The chemical problem at this site is its polarity. The target, a YjbQ family protein from the PVC group, offers strands and loops rich in hydroxyls, amides and charges, and an antibody Fv must repay the cost of stripping water from them.

Target: MQKISIQTTSQTDFVNVDALINQYIHEQDFINGILTLFIPHTTAGITLNENADPDVSADMEKILDHMVPWENDYAHAEGNSAAHVKASMMGSSATLFIEDKRMQQGTWQSVYLCEFDGPRTRQIWMKGIPS

Starting Fv: VH: EVQLQQSGPELVKPGASVKISCKASGYTDENVLMNWVKQSPEKSLEWIGEMLVVNGLKTYNQNFKAKATLTVDQSSSTAYMQLKSLTSEDSAVYYCARSYNDDETPKYSSLAVWGTGTTVTVSS VL: DIQMTQSPASLSASVGATVTITCRTSENVYRKLAWYQQRQGKSPQLLVYAASKLGDGVPSRFSGSGSGTQYSLKINSLQSEDVARYYCQHNYRLPRTFGGGTQLEIK

Here is the predicted structure of the unmutated complex.
Amino acid sequence: MQKISIQTTSQTDFVNVDALINQYIHEQDFINGILTLFIPHTTAGITLNENADPDVSADMEKILDHMVPWENDYAHAEGNSAAHVKASMMGSSATLFIEDKRMQQGTWQSVYLCEFDGPRTRQIWMKGIPS
Amino acid sequence: EVQLQQSGPELVKPGASVKISCKASGYTDENVLMNWVKQSPEKSLEWIGEMLVVNGLKTYNQNFKAKATLTVDQSSSTAYMQLKSLTSEDSAVYYCARSYNDDETPKYSSLAVWGTGTTVTVSS
Amino acid sequence: DIQMTQSPASLSASVGATVTITCRTSENVYRKLAWYQQRQGKSPQLLVYAASKLGDGVPSRFSGSGSGTQYSLKINSLQSEDVARYYCQHNYRLPRTFGGGTQLEIK
């Protein structure tokens, strides 16, 4: 299992991590199999979403902030309940199929680390199961 | 109690470089972010950048990206900031300050532990 | 960058008084706001984080409040050791930015 550090730059930040995944595939000589990504954080998540139009990410942030406002008289003492909820909505893991040293994904898909309580340094844990 | 000891005052000529050290006693946490802050003679504070000590991952304030270089020597528990091409506008007190990278407490994103400060004076 | 406007720039008050320092931000920082105290000739020290939470060892006479773009540091029962310069700072996004500072004196 390999752990990769990423700096996020704002409270909400969607970071395309395809390059890091491709680097892992190359460095491990991972030809075929399943690659699992895990986000070991309670206020960040992971998803696959559109890579072509930056307005998608902007709209996602806007819609998520409307659905889960940062301030809503929450009981959590740290004051970041919205980040916990948004992270839970994204999920903490992603499963990728690797064939011929390449991610198998839809034409418009990229893998995103989803920061909801940044800026922070976050980790992605990557583990491959060869086939 | 962690204390961040910084190198002593520097008096330098314009155009020179200076390297400021910041040594942490008890420096052991893998989630430590070392920050650098400039305090002008007018007492304004500017964040210069931060570095994750365990692996050297750096982020700079754009205003200092051409001026400052952050490094760490993990064997001696010492962080460094080099300032290059010094001018009179670089005369200031420079602080190192520690924050943490943690999900649970907002306190850790704040600058909780500061260094002793290093005065840099650029003479004409 | 997020602009941080502190007021007043300086103030004087008697021992035992209550004083309030304000910090306005150019955009919502979502309570990711800290306050620091810097005594003459010393390094800054963290007083308040997350707008209202006290740092370790900070006397309870200090309190922080606010949300959105308006934040305050309040000092009750002012003491002579509270003579210092006070700064606000946000952690909402990079770069971190500071207010211009407030110099507090005892009269």
């Amino acid at each position: 299992m390999q752990k990769i550090s990423i700096q996020t730059t704002s409270q909400t930040d969607f970071v395309n991590v395809d390059a890091l995944i491709n680097q892992y595939i190359h460095e491990q000589d991972f030809i075929n199999g399943i690659l699992t990504l895990f986000i070991p954080h309670t206020t960040a998540g992971i998803t696959l979403n559109e890579n072509a139009d930056p307005d998608v990410s902007a709209d996602m942030e806007k819609i998520l902030d409307h659905m889960v406002p940062w301030e809503n008289d929450y009981a959590h003492a740290e004051g970041n309940s919205a980040a916990h909820v948004k992270a839970s909505m994204m999920g903490s893991s992603a499963t990728l199929f690797i064939e011929d040293k390449r991610m198998q994904q839809g034409t418009w898909q990229s893998v995103y680390l989803c920061e909801f309580d940044g800026p922070r340094t976050r980790q992605i844990w990557m583990k491959g199961i060869p086939s | 109690e962690v204390q961040l000891q910084q190198s002593g005052p520097e008096l330098v000529k314009p155009g020179a470089s200076v390297k400021i050290s910041c040594k942490a006693s008890g420096y052991t946490d893998e989630n430590v972010l070392m920050n650098w802050v400039k305090q002008s003679p007018e007492k304004s504070l500017e964040w210069i950048g931060e570095m994750l000590v365990v692996n050297g991952l750096k982020t700079y304030n754009q205003n200092f990206k051409a001026k400052a270089t952050l490094t760490v020597d993990q064997s001696s528990s010492t962080a460094y900031m080099q300032l290059k091409s010094l001018t009179s506008e670089d005369s200031a007190v420079y602080y190192c300050a520690r924050s943490y990278n943690d999900d649970e407490t907002p306190k850790y994103s704040s600058l909780a532990v500061w260094g002793t400060g290093t005065t840099v004076t650029v003479s004409s | 960058d997020i602009q941080m406007t502190q007021s007043p720039a300086s103030l004087s008050a008697s021992v035992g008084a209550t004083v309030t320092i304000t910090c306005r931000t150019s955009e919502n920082v979502y309570r990711k706001l800290a306050w620091y105290q810097q005594r003459q000739g010393k390094s800054p020290q963290l007083l308040v984080y997350a707008a209202s939470k006290l740092g370790d060892g900070v006397p309870s006479r200090f309190s922080g409040s606010g949300s959105g773009t308006q934040y305050s540091l309040k000092i009750n029962s002012l003491q002579s050791e509270d003579v210092a310069r006070y700064y606000c700072q946000h952690n909402y996004r990079l770069p971190r930015t500071f207010g211009g500072g407030t110099q507090l004196e005892i009269k």

Every structure and binding outcome here is computed, and none comes from measurement. Numbering runs sequentially along each chain, without an antibody numbering scheme. Binder residues are marked heavy-chain or light-chain, and the residues they contact are the target's.

## Mutant 1

Heavy-chain S109->Q replaces a serine with no steady contact, and light-chain R93->K an arginine lying against target S10. In this binder, the pair is predicted to boost binding and becomes the running best. The lysine keeps the S10 contact, while the glutamine just reaches D117 and R120. That extra reach may help, though neither swap is tested alone.

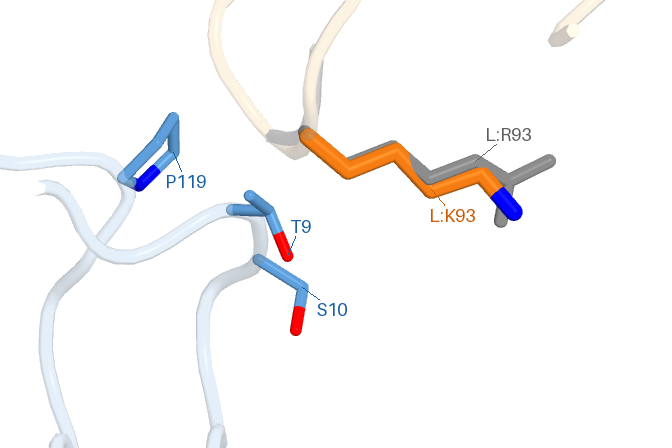
Light-chain R93->K near target T9, S10 and P119, with the old side chain gray, the new one orange and the target blue. Here and below, any dashes link polar atoms that lie close in one sampled model; the text follows the consensus of the predictions, so the two can differ.

## Mutant 2

Light-chain Y30->N changes a ring resting on target Q11 and W70, and light-chain L94->R a leucine against Q7, T9 and P119. Predicted affinity decreases relative to the running best, so both are dropped. The asparagine preserves the old contacts. The arginine keeps a backbone hydrogen bond with T9 but loses packing on Q7 and T9, suggesting a poorer fit for a long, charged side chain.

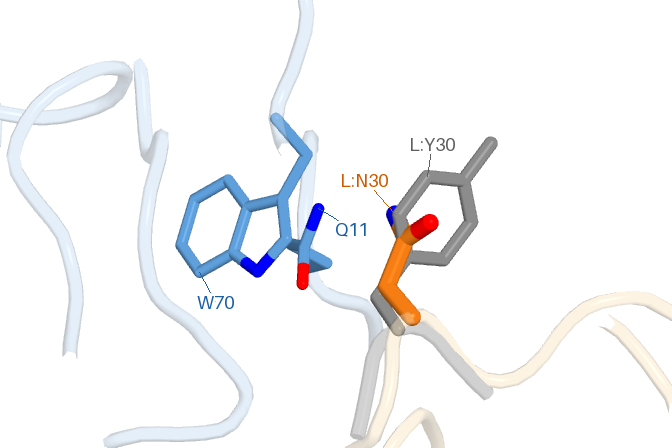
Light-chain Y30->N beside target Q11 and W70.

## Mutant 3

The heavy-chain swaps are L33->V, D103->N and T105->S. The leucine grazes target T121 and the threonine E78; the aspartate contacts H41, bonds to the T42 backbone and forms a salt bridge with R122. We'd expect binding stronger than the running best's, and all three carry forward. The valine makes no steady contact, the asparagine hydrogen-bonds to H41 and the serine to E78. Light-chain K32 also gains a bond to the G118 backbone. These bonds may outweigh the lost salt bridge.

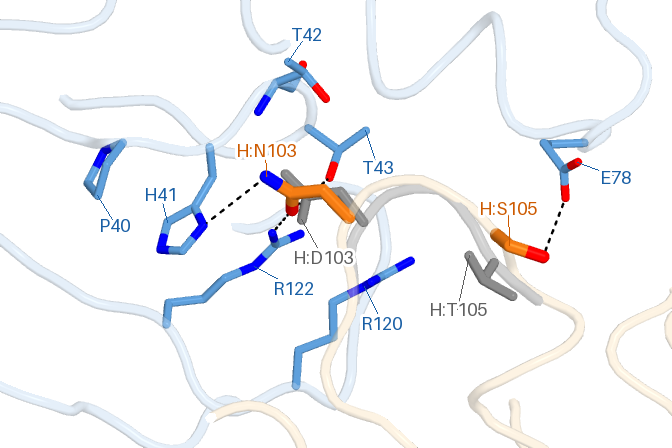
Heavy-chain D103->N and T105->S near target H41, T42, E78 and R122.

## Mutant 4

Heavy-chain N101->S shortens a residue that touches target R120 and bonds to the T121 backbone; light-chain Y30->A removes the ring from Q11 and W70. With these swaps, the modelled binder holds the target less firmly, and the running best stands. The serine only rests on T121, the alanine keeps W70 but loses Q11, and heavy-chain S105 releases E78. Nothing appears to compensate for these losses.

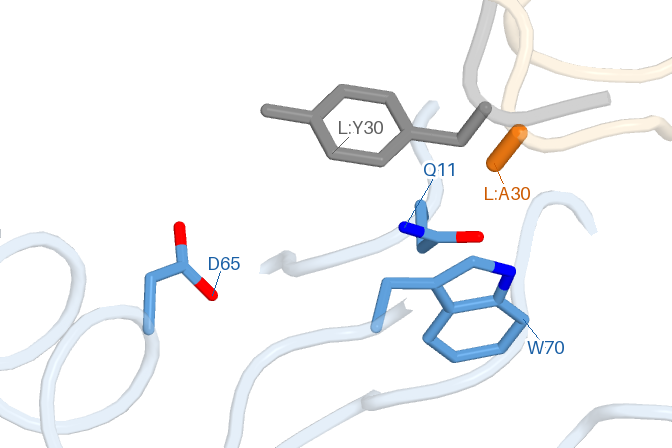
Light-chain Y30->A near target Q11, D65 and W70.

## Mutant 5

Heavy-chain N101->S and light-chain Y30->A return, joined by heavy-chain L57->Q, whose leucine lies on target S5, and light-chain Y92->F, whose tyrosine lies on Q11. The combination is predicted to help binding and becomes the running best. The serine loses steady contact, the alanine rests on W70, and the phenylalanine retains Q11. The glutamine packs against Q7 and bonds to its backbone, while heavy-chain E50 gains a Q7 hydrogen bond. This firmer hold on the strand is the likeliest explanation, although L57->Q is not isolated.

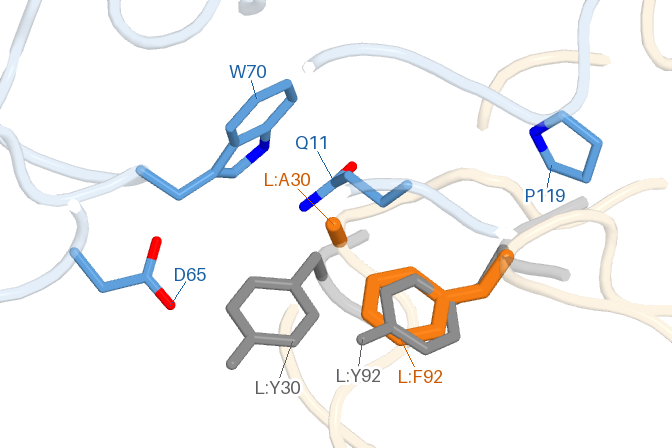
Light-chain Y92->F and Y30->A near target Q11, W70 and P119.

## Mutant 6

Heavy-chain Y108->S removes a ring that lies against target R120 and T121 and hydrogen-bonds to the latter. With it come light-chain K53->N, from a lysine brushing A77, and light-chain F92->Y, on Q11. Applied to the running best, the set disfavors predicted binding and is discarded. The serine bonds to R120 but leaves T121, the asparagine has no steady partner, and the tyrosine keeps Q11. Lost ring packing is a plausible cause.

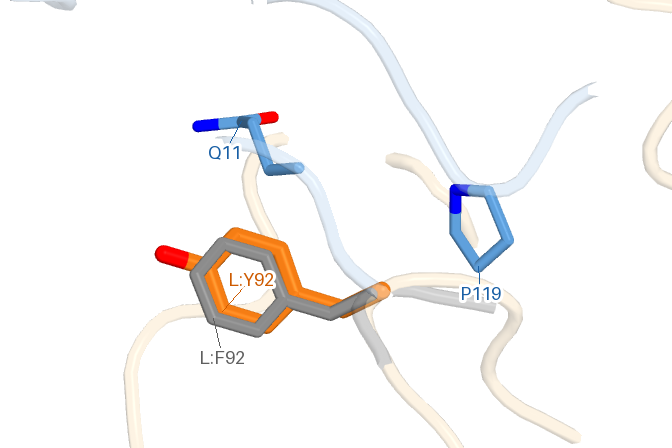
Light-chain F92->Y beside target Q11 and P119.

## Mutant 7

Heavy-chain Y108->S, again at target R120 and T121, is paired with heavy-chain Q109->S. The glutamine now touches R120 and bonds to the backbone of D117, G118 and P119. In this binder, the swaps reduce predicted binding, and neither is kept. The first serine only skims R120, and the second bonds only to P119. Both are probably too short to engage this loop fully.

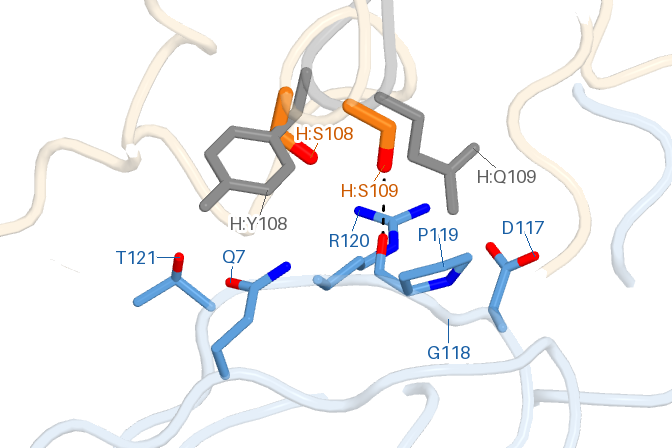
Heavy-chain Y108->S and Q109->S along target D117 to T121.

## Mutant 8

Heavy-chain T59->N and Y108->T alter residues that graze target T9 and cover R120 and T121, respectively. Light-chain K32->H replaces a lysine bonded to Q11 and salt-bridged to D117, and light-chain L94->F a leucine on T9 and P119. Computed affinity falls below that of the running best, which stays. The phenylalanine keeps the leucine's contacts, and the asparagine brushes Q7 and T9. The threonine scarcely reaches R120, and the mostly neutral histidine keeps Q11 but loses D117; either loss could be responsible.

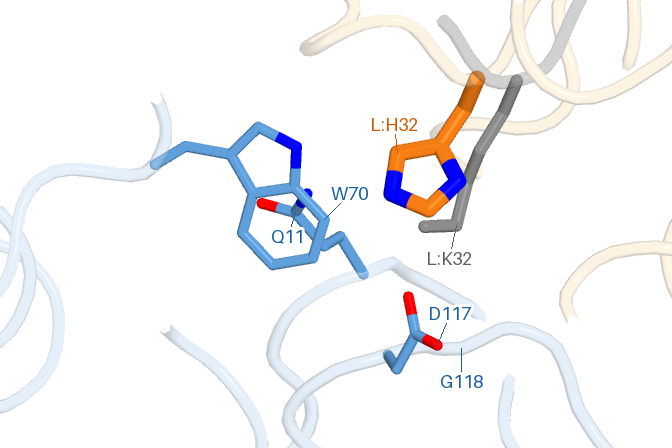
Light-chain K32->H near target Q11, D117 and G118.

## Mutant 9

Heavy-chain L52->R changes a leucine seated on target S5, I6 and T121. Heavy-chain Y108->L and light-chain L94->I change the residues on R120/T121 and T9/P119. We'd expect far weaker binding than the running best's, so the mutant is set aside. No reliable complex emerges, leaving no contacts to interpret. Burying an arginine in place of leucine could be costly, but that is conjecture.

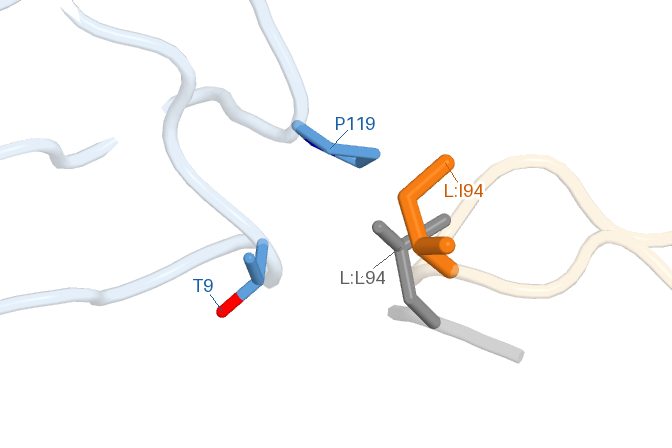
Light-chain L94->I with target T9 and P119.

## Mutant 10

Light-chain K53->L replaces the lysine near target A77, and light-chain L94->Q the leucine on T9 and P119. The modelled binder holds the target much less firmly, and both are dropped. The new leucine only grazes A77 and E78. The glutamine keeps T9 but loses P119, and light-chain K32 loses its Q11 hydrogen bond. A polar amide probably suits the proline ring poorly, though the contacts hardly explain so large a fall.

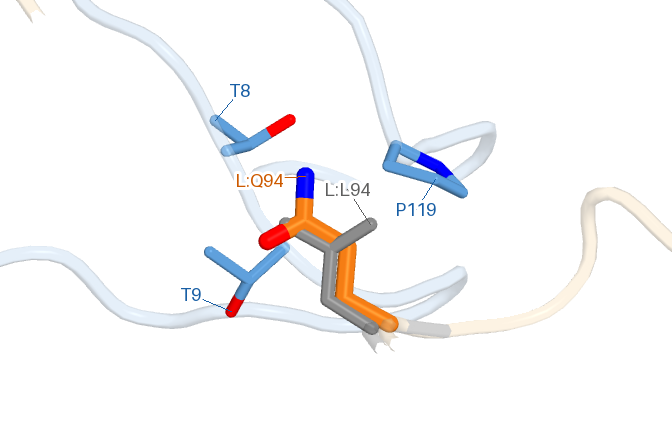
Light-chain L94->Q near target T8, T9 and P119.

## Mutant 11

Heavy-chain E30->K, N31->D and P106->V change residues that respectively bond to target Q123, contact T121 and rest on E78; light-chain K93->R restores arginine beside S10. Together they are predicted to hurt binding, and none is retained. The lysine loses Q123, while the aspartate trades a backbone bond to T121 for a bond to S5. The valine and arginine keep their partners. The lost Q123 bond is one possible cause.

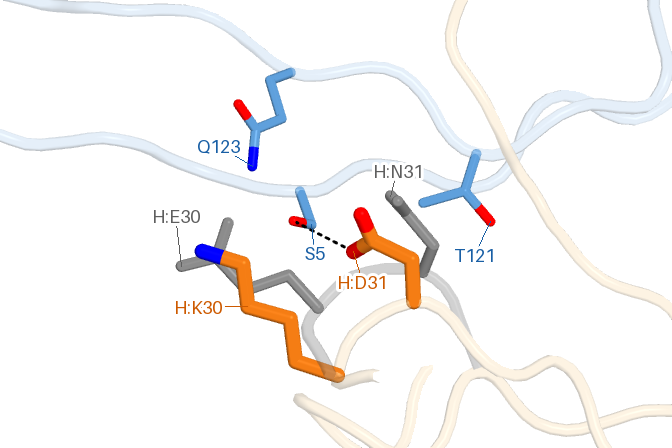
Heavy-chain E30->K and N31->D near target S5, T121 and Q123.

## Mutant 12

Heavy-chain N31->D, at target T121, now accompanies heavy-chain T28->I, where the threonine has no steady contact. Applied to the running best, the pair is about neutral for predicted binding and is not adopted. The isoleucine stays clear of the target, and the aspartate keeps T121 while bonding to S5. Aspartate thus seems tolerated, which points toward the other swaps in mutant 11.

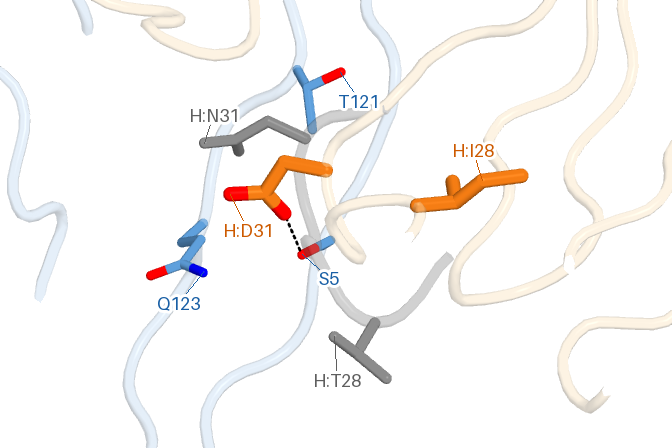
Heavy-chain T28->I and N31->D, with target S5, T121 and Q123.

## Mutant 13

Heavy-chain S99->I changes a serine without steady target contact, and light-chain F92->Y returns a hydroxyl to the ring on target Q11. In this binder, the pair boosts predicted binding and becomes the running best. The isoleucine makes no steady contact either, and the tyrosine keeps the same packing and backbone bond. The contacts leave the gain unexplained; the isoleucine might brace its own loop.

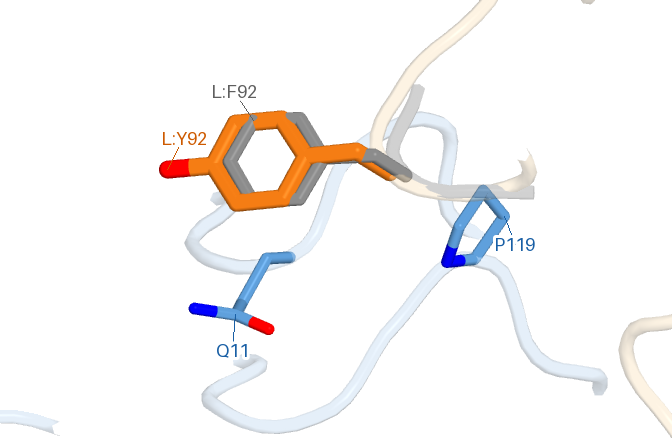
Light-chain F92->Y against target Q11 and P119.

## Mutant 14

Heavy-chain L52->A trims the leucine spanning target S5, I6, Q7 and T121. Heavy-chain Q57->Y and P106->T alter residues on Q7 and E78, and light-chain N91->Y one that skims G118 and P119. Predicted affinity drops sharply against the running best, and all four are rejected. The threonine gains bonds to E78 and the light-chain tyrosine still only skims, but the alanine hardly reaches the strands and the heavy-chain tyrosine lacks the Q7 backbone bond. A loosened hold on the strands probably dominates.

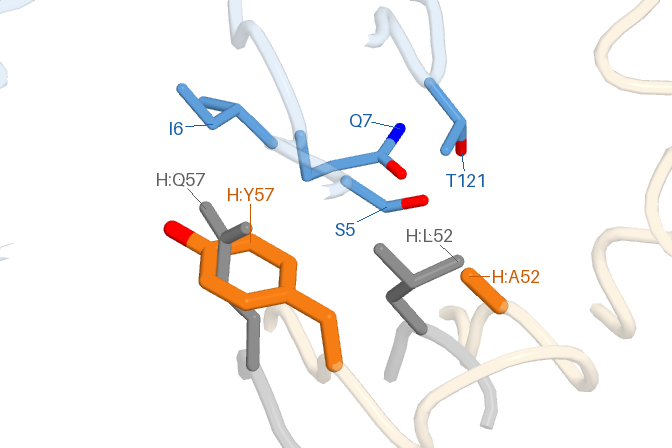
Heavy-chain L52->A and Q57->Y over target S5, I6, Q7 and T121.

## What the target wants

The best design overall is mutant 13, which accumulates the swaps of mutants 1, 3, 5 and 13. It is predicted to bind far better than the start, with moderate confidence in the modelled interface.

Final Fv: VH: EVQLQQSGPELVKPGASVKISCKASGYTDENVVMNWVKQSPEKSLEWIGEMLVVNGQKTYNQNFKAKATLTVDQSSSTAYMQLKSLTSEDSAVYYCARIYSDNESPKYQSLAVWGTGTTVTVSS VL: DIQMTQSPASLSASVGATVTITCRTSENVARKLAWYQQRQGKSPQLLVYAASKLGDGVPSRFSGSGSGTQYSLKINSLQSEDVARYYCQHNYKLPRTFGGGTQLEIK

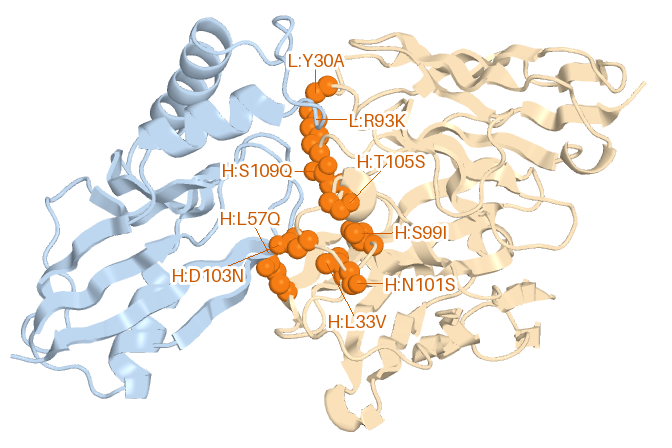
The final complex, with the target pale blue, the binder pale orange and side chains differing from the start as orange spheres.

The predictions favor leucine at two positions: heavy-chain 52, across target S5 to Q7 and T121, and light-chain 94, on T9 and P119. Around these, they favor polar side chains with enough reach: heavy-chain E50 and Q57 for Q7, heavy-chain Q109 for the D117 and G118 backbone, and light-chain K32 for Q11 and the charge of D117. Light-chain 92 suits an aromatic ring on Q11, while alanine can suffice at light-chain 30, beside W70.

They argue against replacing either leucine, shortening heavy-chain Q109 or removing the charge of light-chain K32. Every mutant lacking heavy-chain Y108 also fares worse, although that ring is not among the final model's steady contacts. Since swaps always come in groups, each of these preferences remains an inference.